The target was a 2Fe-2S Rieske-type ferredoxin from Methanocella.

Target sequence: MVYTKVAKTADIQPGTIKGFVIDGKKIAVANVDGQFFSIEDSCPHQKQPLSQGMMMGNVVMCLYHGYRVDLTTGESLNTANERVKTYPAKVEGDDILIDV

Starting minibinder sequence: SRRLQRLKRELWGIFEEMDRVRAENPVPTPAARRELRRLDSRKFDVQIEIADARIEEAGMGRAALNALDRIRRTRNPRGWWRLAQRAIRRLQ

Modelled complex:
Amino acid sequence: MVYTKVAKTADIQPGTIKGFVIDGKKIAVANVDGQFFSIEDSCPHQKQPLSQGMMMGNVVMCLYHGYRVDLTTGESLNTANERVKTYPAKVEGDDILIDV
Amino acid sequence: SRRLQRLKRELWGIFEEMDRVRAENPVPTPAARRELRRLDSRKFDVQIEIADARIEEAGMGRAALNALDRIRRTRNPRGWWRLAQRAIRRLQ
């Protein structure tokens, strides 16, 4: 269980989402009203990066097929009982750390 | 930009409507299929405008605009996303 620094808090402004590759995994990190959440950066249907989508509140939508995910839980808004993998995120000082 | 934000909101609404049609028609009827095709055509038009807006913001040249025009004429859904992603990377 190892936390990895991915960015500074200032690098991801509120209401924005950015993609990273950490240990070969595609991870999206979002700032939801000052809190940081991380999910697998891949839409389940076509593996399109969710980090390139539209974020509205705590939801991100893939622009390719409209798949929507709750960023705080990883839950799909389109398909019951479907979720995108989430990764624990925390802030230490000005660093965003992700448990990949 | 205001244009990109407006287009993304429009796309969001189109996807919500498509989801509503699917939820109301779990066994697709001919009418539901027709409506989904209409919405898909609107979706593609908006997606092309999003790519155009991103090309403009990125200051990409005529080659990118020509590629977009070809994607628009052929209605190639895979091409627009790749071009939009190039524009995003250039802005970073």
């Amino acid at each position: 269980m190892v936390y990895t620094k991915v960015a500074k808090t200032a690098d991801i402004q509120p209401g924005t989402i950015k993609g990273f590759v950490i240990d070969g995994k595609k991870i999206a990190v979002a700032n939801v009203d000052g809190q940081f959440f991380s999910i697998e950066d891949s839409c389940p249907h076509q593996k399109q990066p969710l980090s390139q989508g539209m974020m509205m509140g705590n939801v991100v939508m893939c622009l390719y097929h409209g798949y929507r995910v709750d960023l705080t839980t990883g839950e799909s808004l389109n398909t019951a009982n479907e979720r995108v993998k989430t990764y624990p995120a925390k802030v230490e000082g000005d660093d965003i750390l992700i448990d990949v | 930009s205001r244009r990109l934000q407006r287009l993304k909101r429009e796309l969001w609404g189109i996807f919500e409507e498509m989801d509503r049609v699917r939820a109301e028609n779990p066994v697709p009827t001919p009418a539901a299929r027709r409506e989904l095709r209409r919405l898909d055509s609107r979706k593609f038009d908006v997606q092309i405008e999003i790519a155009d807006a991103r090309i403009e913001e990125a200051g990409m040249g005529r080659a990118a605009l020509n590629a977009l025009d070809r994607i628009r004429r052929t209605r190639n859904p895979r091409g627009w996303w790749r071009l939009a992603q190039r524009a995003i990377r250039r802005l970073q």

All structures and binding effects described here were inferred by computation rather than measured.

## Trial 1: positions 8 and 16

The binder substitutions were Lys8 to Pro and Glu16 to Asp, both in helix 1. Lys8 had rested against target Met54, while Glu16 had grazed target Arg68. Relative to the starting design, predicted binding improved, and the variant became the running best. Pro8 stayed against Met54, and Asp16 formed a salt bridge with Arg68. This charge pairing may have helped, although neither substitution was tested alone.

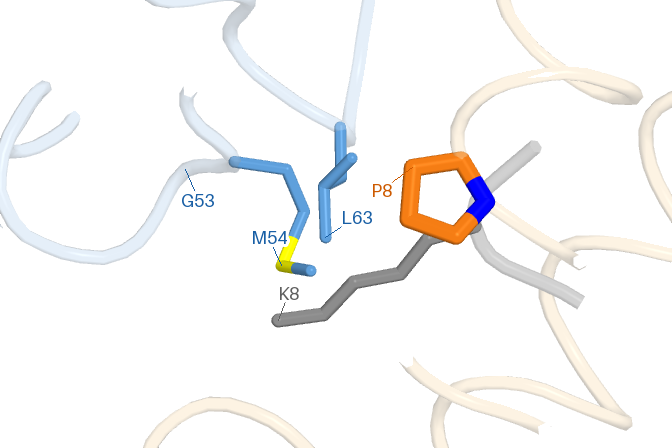
Lys8 to Pro beside target Gly53, Met54 and Leu63, with the old side chain gray, the new one orange and target residues blue. Only one of the repeated predictions is pictured each time, with dashes for its possible hydrogen bonds; the text goes by what most predictions agree on, which may be fewer bonds.

## Trial 2: positions 47 and 54

Gln47 to Asn and Arg54 to Asn shortened helix 2 side chains that had hydrogen-bonded to the target backbone, Gln47 at Leu63 and Tyr64, and Arg54 at Gln52. The binder was predicted to be far looser than the running best and was discarded. No reliable pose emerged, possibly because asparagine lacked the necessary reach.

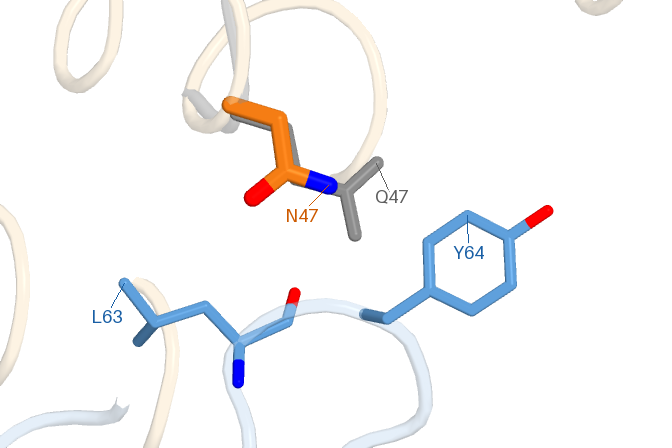
Gln47 to Asn, superimposed on the earlier pose, beside target Leu63 and Tyr64.

## Trial 3: positions 12 and 47

Trp12 to Phe accompanied Gln47 to Val. Binder Trp12 had covered target Met56, Val59, Met61 and Arg68, while Gln47 had bonded to the target backbone. The modelled complex was far less tight than the running best, which was retained. Phe12 shifted from Arg68 toward target Met54 and Met55, and Val47 only brushed target Leu63. Valine's side chain cannot hydrogen-bond, which plausibly contributed.

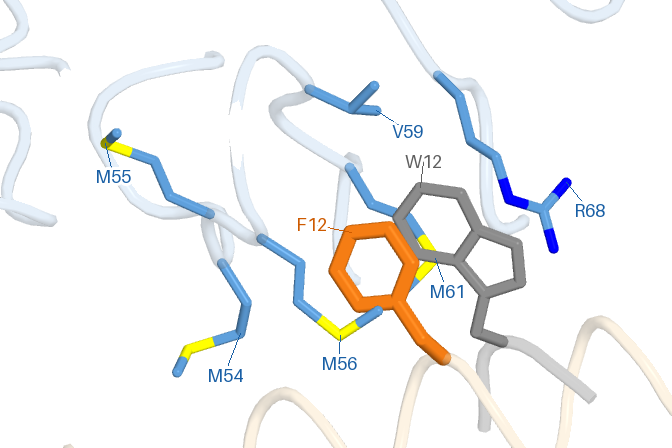
Trp12 to Phe beside target Met54, Met55, Met56, Val59, Met61 and Arg68.

## Trial 4: positions 12 and 70

Trp12 to Met replaced the binder's ring on the target's methionine-rich strands, while Arg70 to Glu altered a helix 3 residue without lasting target contact. The pair was expected to leave binding about as it was and was not adopted. Met12 still met target Met56, Met61 and Arg68, suggesting that a flexible hydrophobic chain could stand in for the ring.

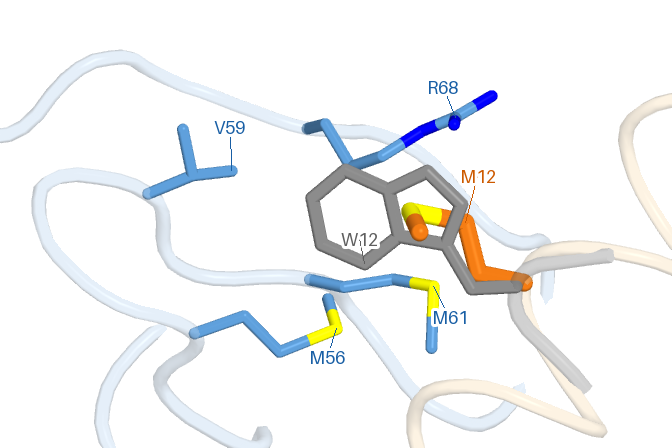
Trp12 to Met beside target Met56, Val59, Met61 and Arg68.

## Trial 5: positions 8 and 15

Pro8 to Ala was combined with Phe15 to Tyr. Binder Pro8 had touched target Met54, and Phe15 had lain against target Met61, His65 and Gly66. The variant was predicted to bind far less strongly and was dropped. Ala8 added contact with target Met56, while Tyr15 hydrogen-bonded to the Gly66 backbone but left Met61. The hydroxyl may have drawn the ring from its hydrophobic seat.

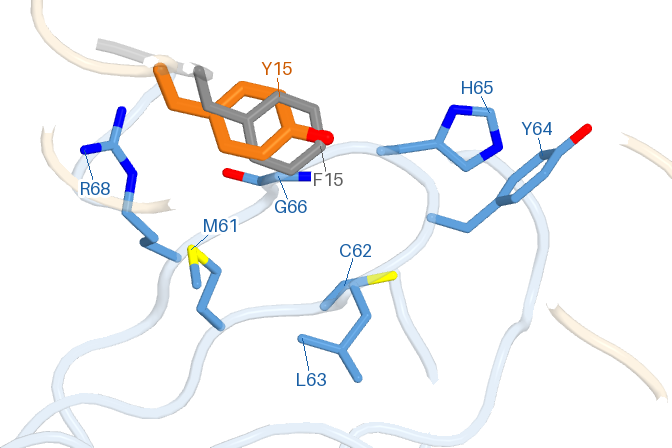
Phe15 to Tyr beside target Met61, His65, Gly66 and neighbouring residues.

## Trial 6: positions 11 and 15

The binder received Leu11 to Ile and Phe15 to Pro. Leu11 had contacted target Met61 and Leu63, and Phe15 target Met61, His65 and Gly66. Computed binding fell far below the running best, which stood. The variant could not be placed with confidence; proline removed the aromatic ring and probably distorted the middle of helix 1.

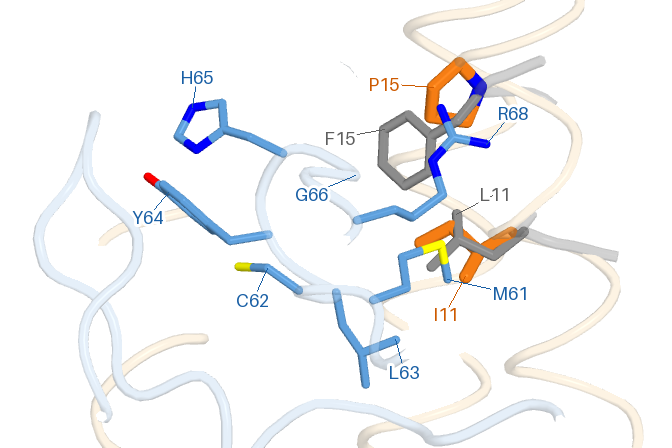
Phe15 to Pro and Leu11 to Ile, superimposed on the earlier pose, beside target Met61 through Gly66 and Arg68.

## Trial 7: positions 8 and 78

Pro8 to His was paired with Arg78 to Leu. Binder Pro8 had sat on target Met54, and Arg78, in helix 4, had skimmed target Tyr64. Relative to the running best, predicted binding deteriorated sharply, and neither was kept. His8 retained Met54 and Leu78 settled against Tyr64, while binder Arg9 lost target Met56. These modest changes did not explain so large a decline.

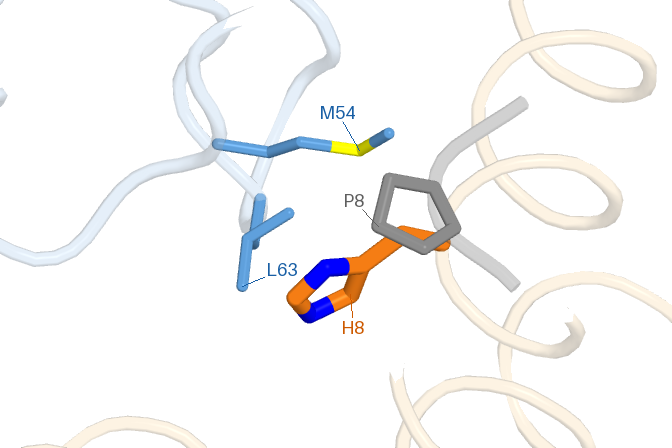
Pro8 to His beside target Met54 and Leu63.

## Trial 8: positions 47 and 85

Gln47 to Asn returned with Gln85 to Asp. Binder Gln47 had hydrogen-bonded to the backbone of target Leu63 and Tyr64, and Gln85, in helix 4, to target Gln48 and Gln52. The binder was modelled as looser than the running best and was set aside. Asn47 bonded only to Leu63, and Asp85 only to Gln52, so the shorter side chains probably supported a thinner polar network.

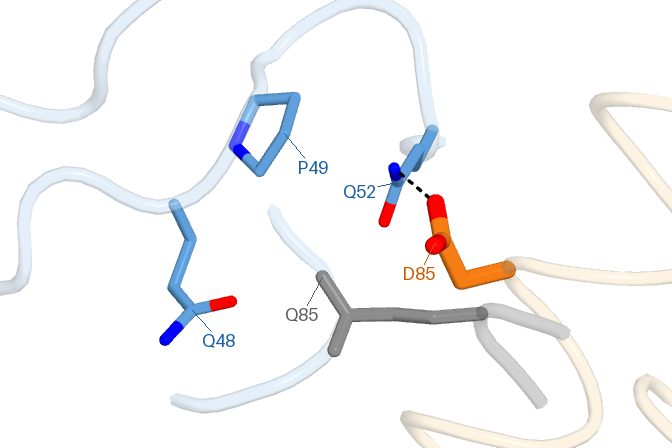
Gln85 to Asp beside target Gln48, Pro49 and Gln52.

## Trial 9: positions 9 and 11

Arg9 to Glu and Leu11 to Met altered helix 1, where Arg9 had leaned on target Met56, and Leu11 on target Met61 and Leu63. The predicted complex was less tight than the running best, which remained in place. Both new residues kept the same partners, so the contacts offered no clear explanation.

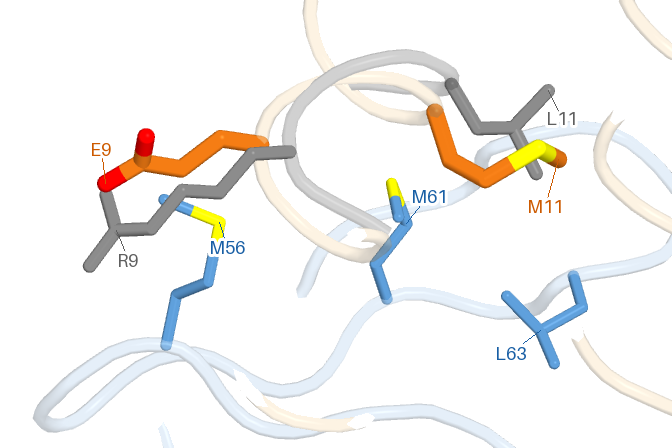
Leu11 to Met and Arg9 to Glu beside target Met56, Met61 and Leu63.

## Trial 10: positions 19 and 92

Asp19 to Ala accompanied Gln92 to Glu. Binder Asp19 had formed a salt bridge with target Arg68, while the terminal Gln92 had lightly touched target Ile17, Lys18, Gly19 and Ser51. The pair was expected to leave binding roughly unchanged and was not carried forward. Neither new residue held a persistent contact. The bridge appeared dispensable, perhaps because binder Asp16 still paired with Arg68.

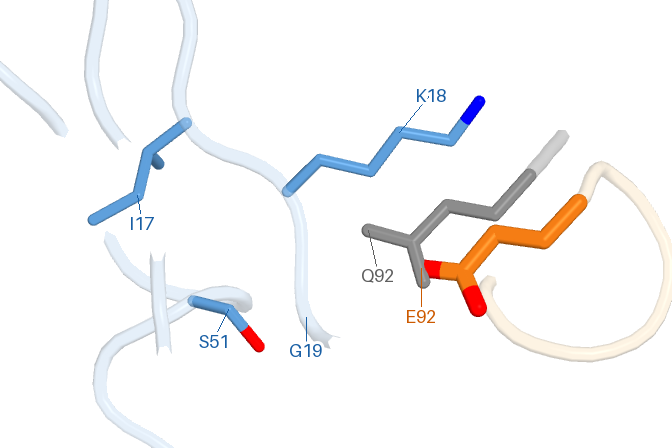
Gln92 to Glu beside target Ile17, Lys18, Gly19 and Ser51.

## Trial 11: positions 9 and 11

Arg9 to Met and Leu11 to Glu replaced the binder residues lying on target Met56 and on target Met61 and Leu63, respectively. The variant was predicted to bind much less strongly and was rejected. It had no dependable pose. Burying a carboxylate among hydrophobic side chains is costly, making Glu11 a plausible cause.

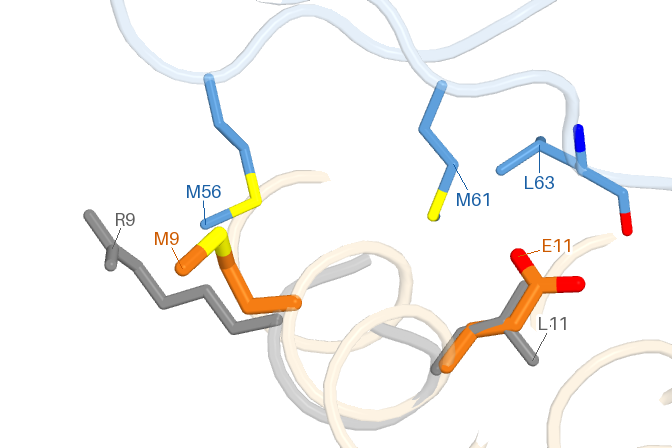
Leu11 to Glu and Arg9 to Met, superimposed on the earlier pose, beside target Met56, Met61 and Leu63.

## Trial 12: positions 11 and 54

Leu11 to Met was combined with Arg54 to Glu. Binder Leu11 had touched target Met61 and Leu63, and Arg54 had bonded to the backbone of target Gln52. Computed binding dropped steeply against the running best, which was kept. No trustworthy pose was obtained. Since Met11 had allowed a pose in trial 9, the charge reversal may have added to the damage.

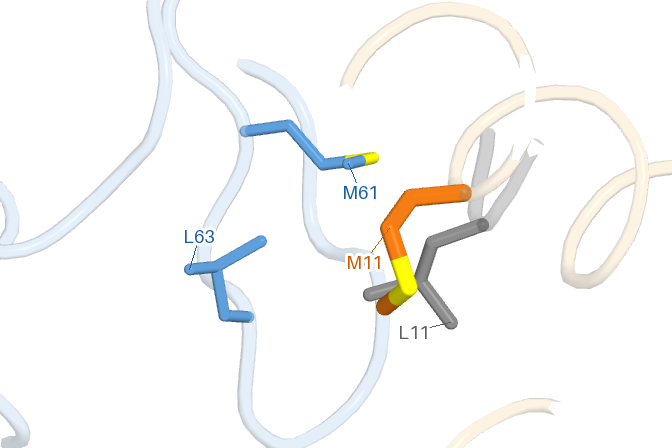
Leu11 to Met beside target Met61 and Leu63.

## Trial 13: positions 15 and 16

Phe15 to Tyr returned with Asp16 to Thr. Binder Phe15 had covered target Met61, His65 and Gly66, and Asp16 had paired with target Arg68. Relative to the running best, predicted binding deteriorated, and both were discarded. Tyr15 kept that packing and hydrogen-bonded to the target backbone at Tyr64 and Gly66, but Thr16 scarcely reached Arg68. The new bonds apparently failed to repay the lost salt bridge or the cost of burying a hydroxyl.

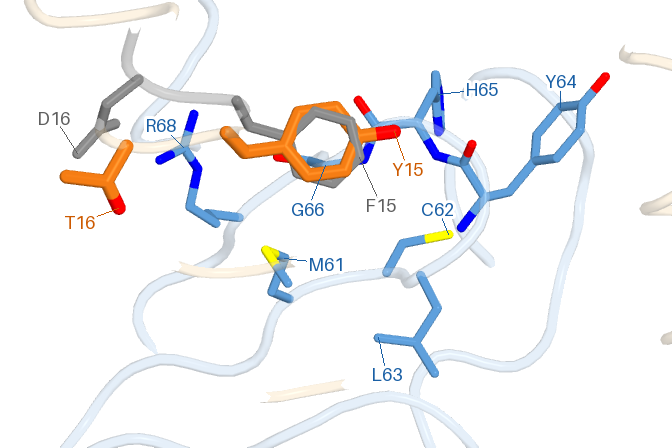
Phe15 to Tyr and Asp16 to Thr beside target Met61 through Gly66 and Arg68.

## Trial 14: positions 15 and 85

Phe15 to Met removed the binder's ring from target Met61, His65 and Gly66, while Gln85 to Tyr replaced a hydrogen-bonding partner of target Gln48 and Gln52. The modelled complex was much less tight than the running best and was not pursued. Met15 retained only Gly66, Tyr85 merely grazed Gln48, and binder Trp81 lost its hydrogen bond to Gln48. Losses on both helices probably contributed.

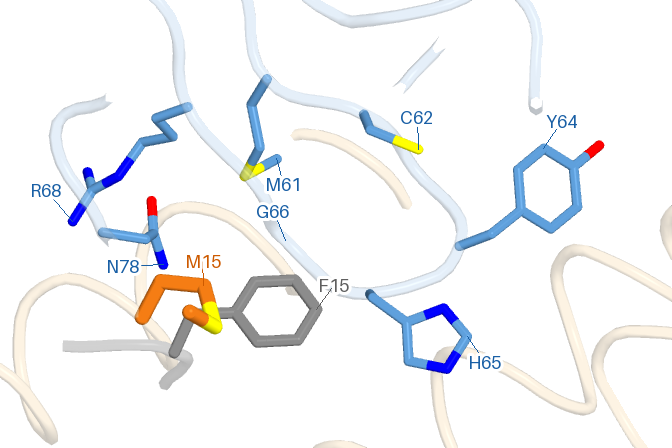
Phe15 to Met beside target Met61, His65, Gly66 and neighbouring residues.

## Trial 15: positions 54 and 81

Arg54 to Asp accompanied Trp81 to Val. Binder Arg54 had bonded to the backbone of target Gln52, while Trp81 had hydrogen-bonded to target Gln48 and lain across it and target Leu63 and Tyr64. The pair was expected to weaken binding greatly and was dropped. Asp54 made no stable contact, and Val81 hardly reached target Gln46 and Gln48. Valine was probably too small to replace the indole.

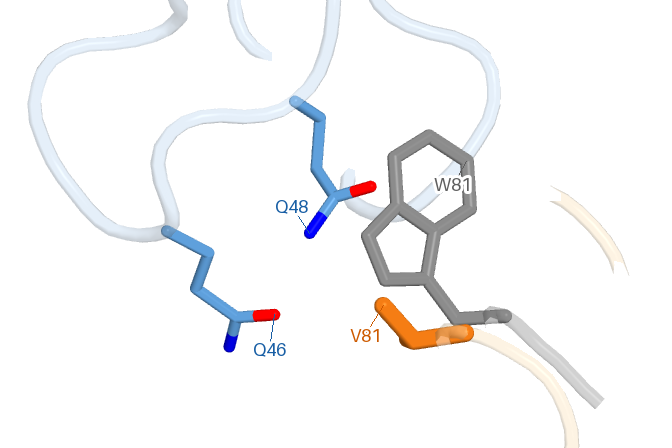
Trp81 to Val, with the old binder superimposed on the new pose, beside target Gln46 and Gln48.

## Trial 16: positions 8 and 54

The binder received Pro8 to Leu and Arg54 to Leu. Pro8 had contacted target Met54, and Arg54 the backbone of target Gln52. The variant was predicted to bind more strongly and became the running best. Leu8 spanned target Met54 and Met56, whereas Leu54 had no lasting partner. Binder Trp12, Asp19 and Gln92 gained contacts with target Leu77, Asn78 and Ile17, respectively. Leucine's larger nonpolar surface and better helix propensity than proline may have helped, although the substitutions were not separated.

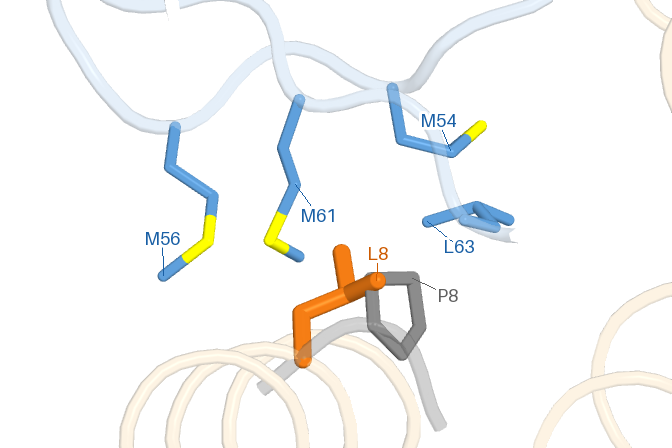
Pro8 to Leu beside target Met54, Met56, Met61 and Leu63.

## Trial 17: positions 8 and 80

Leu8 to Phe was paired with Trp80 to Val. Binder Leu8 had rested on target Met54 and Met56, and Trp80, in helix 4, on target Leu63 and Tyr64. Computed binding fell far below the running best, and neither was kept. Phe8 additionally reached target Met61, but Val80 held no steady contact, so losing the tryptophan seemed the likelier cause.

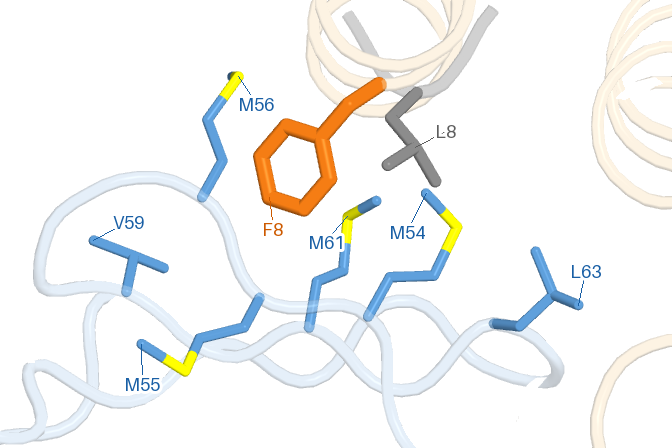
Leu8 to Phe beside target Met54, Met55, Met56, Val59, Met61 and Leu63.

## The final design and the target's preferences

The overall best design came from trial 16 and carried Lys8 to Leu, Glu16 to Asp and Arg54 to Leu. It had a confidently modelled interface and was predicted to bind far better than the start.

Final sequence: SRRLQRLLRELWGIFDEMDRVRAENPVPTPAARRELRRLDSRKFDVQIEIADALIEEAGMGRAALNALDRIRRTRNPRGWWRLAQRAIRRLQ

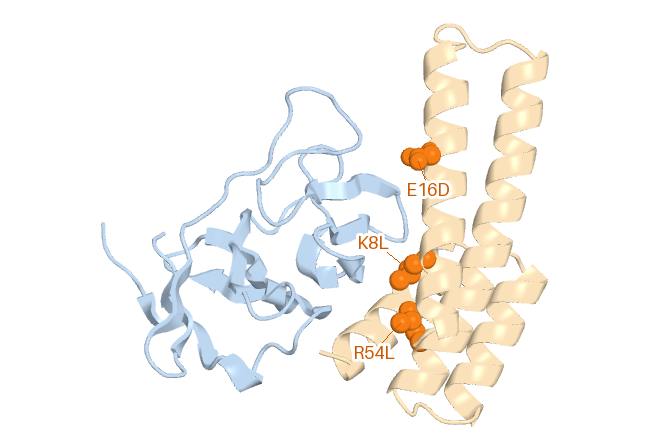
The final complex, with the target pale blue, the binder pale orange and side chains differing from the start as orange spheres.

Because substitutions came in pairs, individual preferences remained inferences. The predictions favored a hydrophobic face on binder helix 1 against target Met54, Met56, Met61 and Leu63: leucine at positions 8 and 11, tryptophan or possibly methionine at 12, and phenylalanine at 15. Around it, they favored binder Asp16 opposite target Arg68, Gln47 with enough length to hydrogen-bond to the target backbone, and the large rings of Trp80 and Trp81 on the target's Leu63–Tyr64 loop.

The polar contacts of binder Asp19 and Arg54 appeared expendable, although variants with Asn, Asp or Glu at position 54 fared poorly. The predictions also disfavored variants that placed a charge at binder position 11, exchanged Phe15 for Tyr, Met or Pro, shortened Gln47, or reduced either helix 4 tryptophan to valine.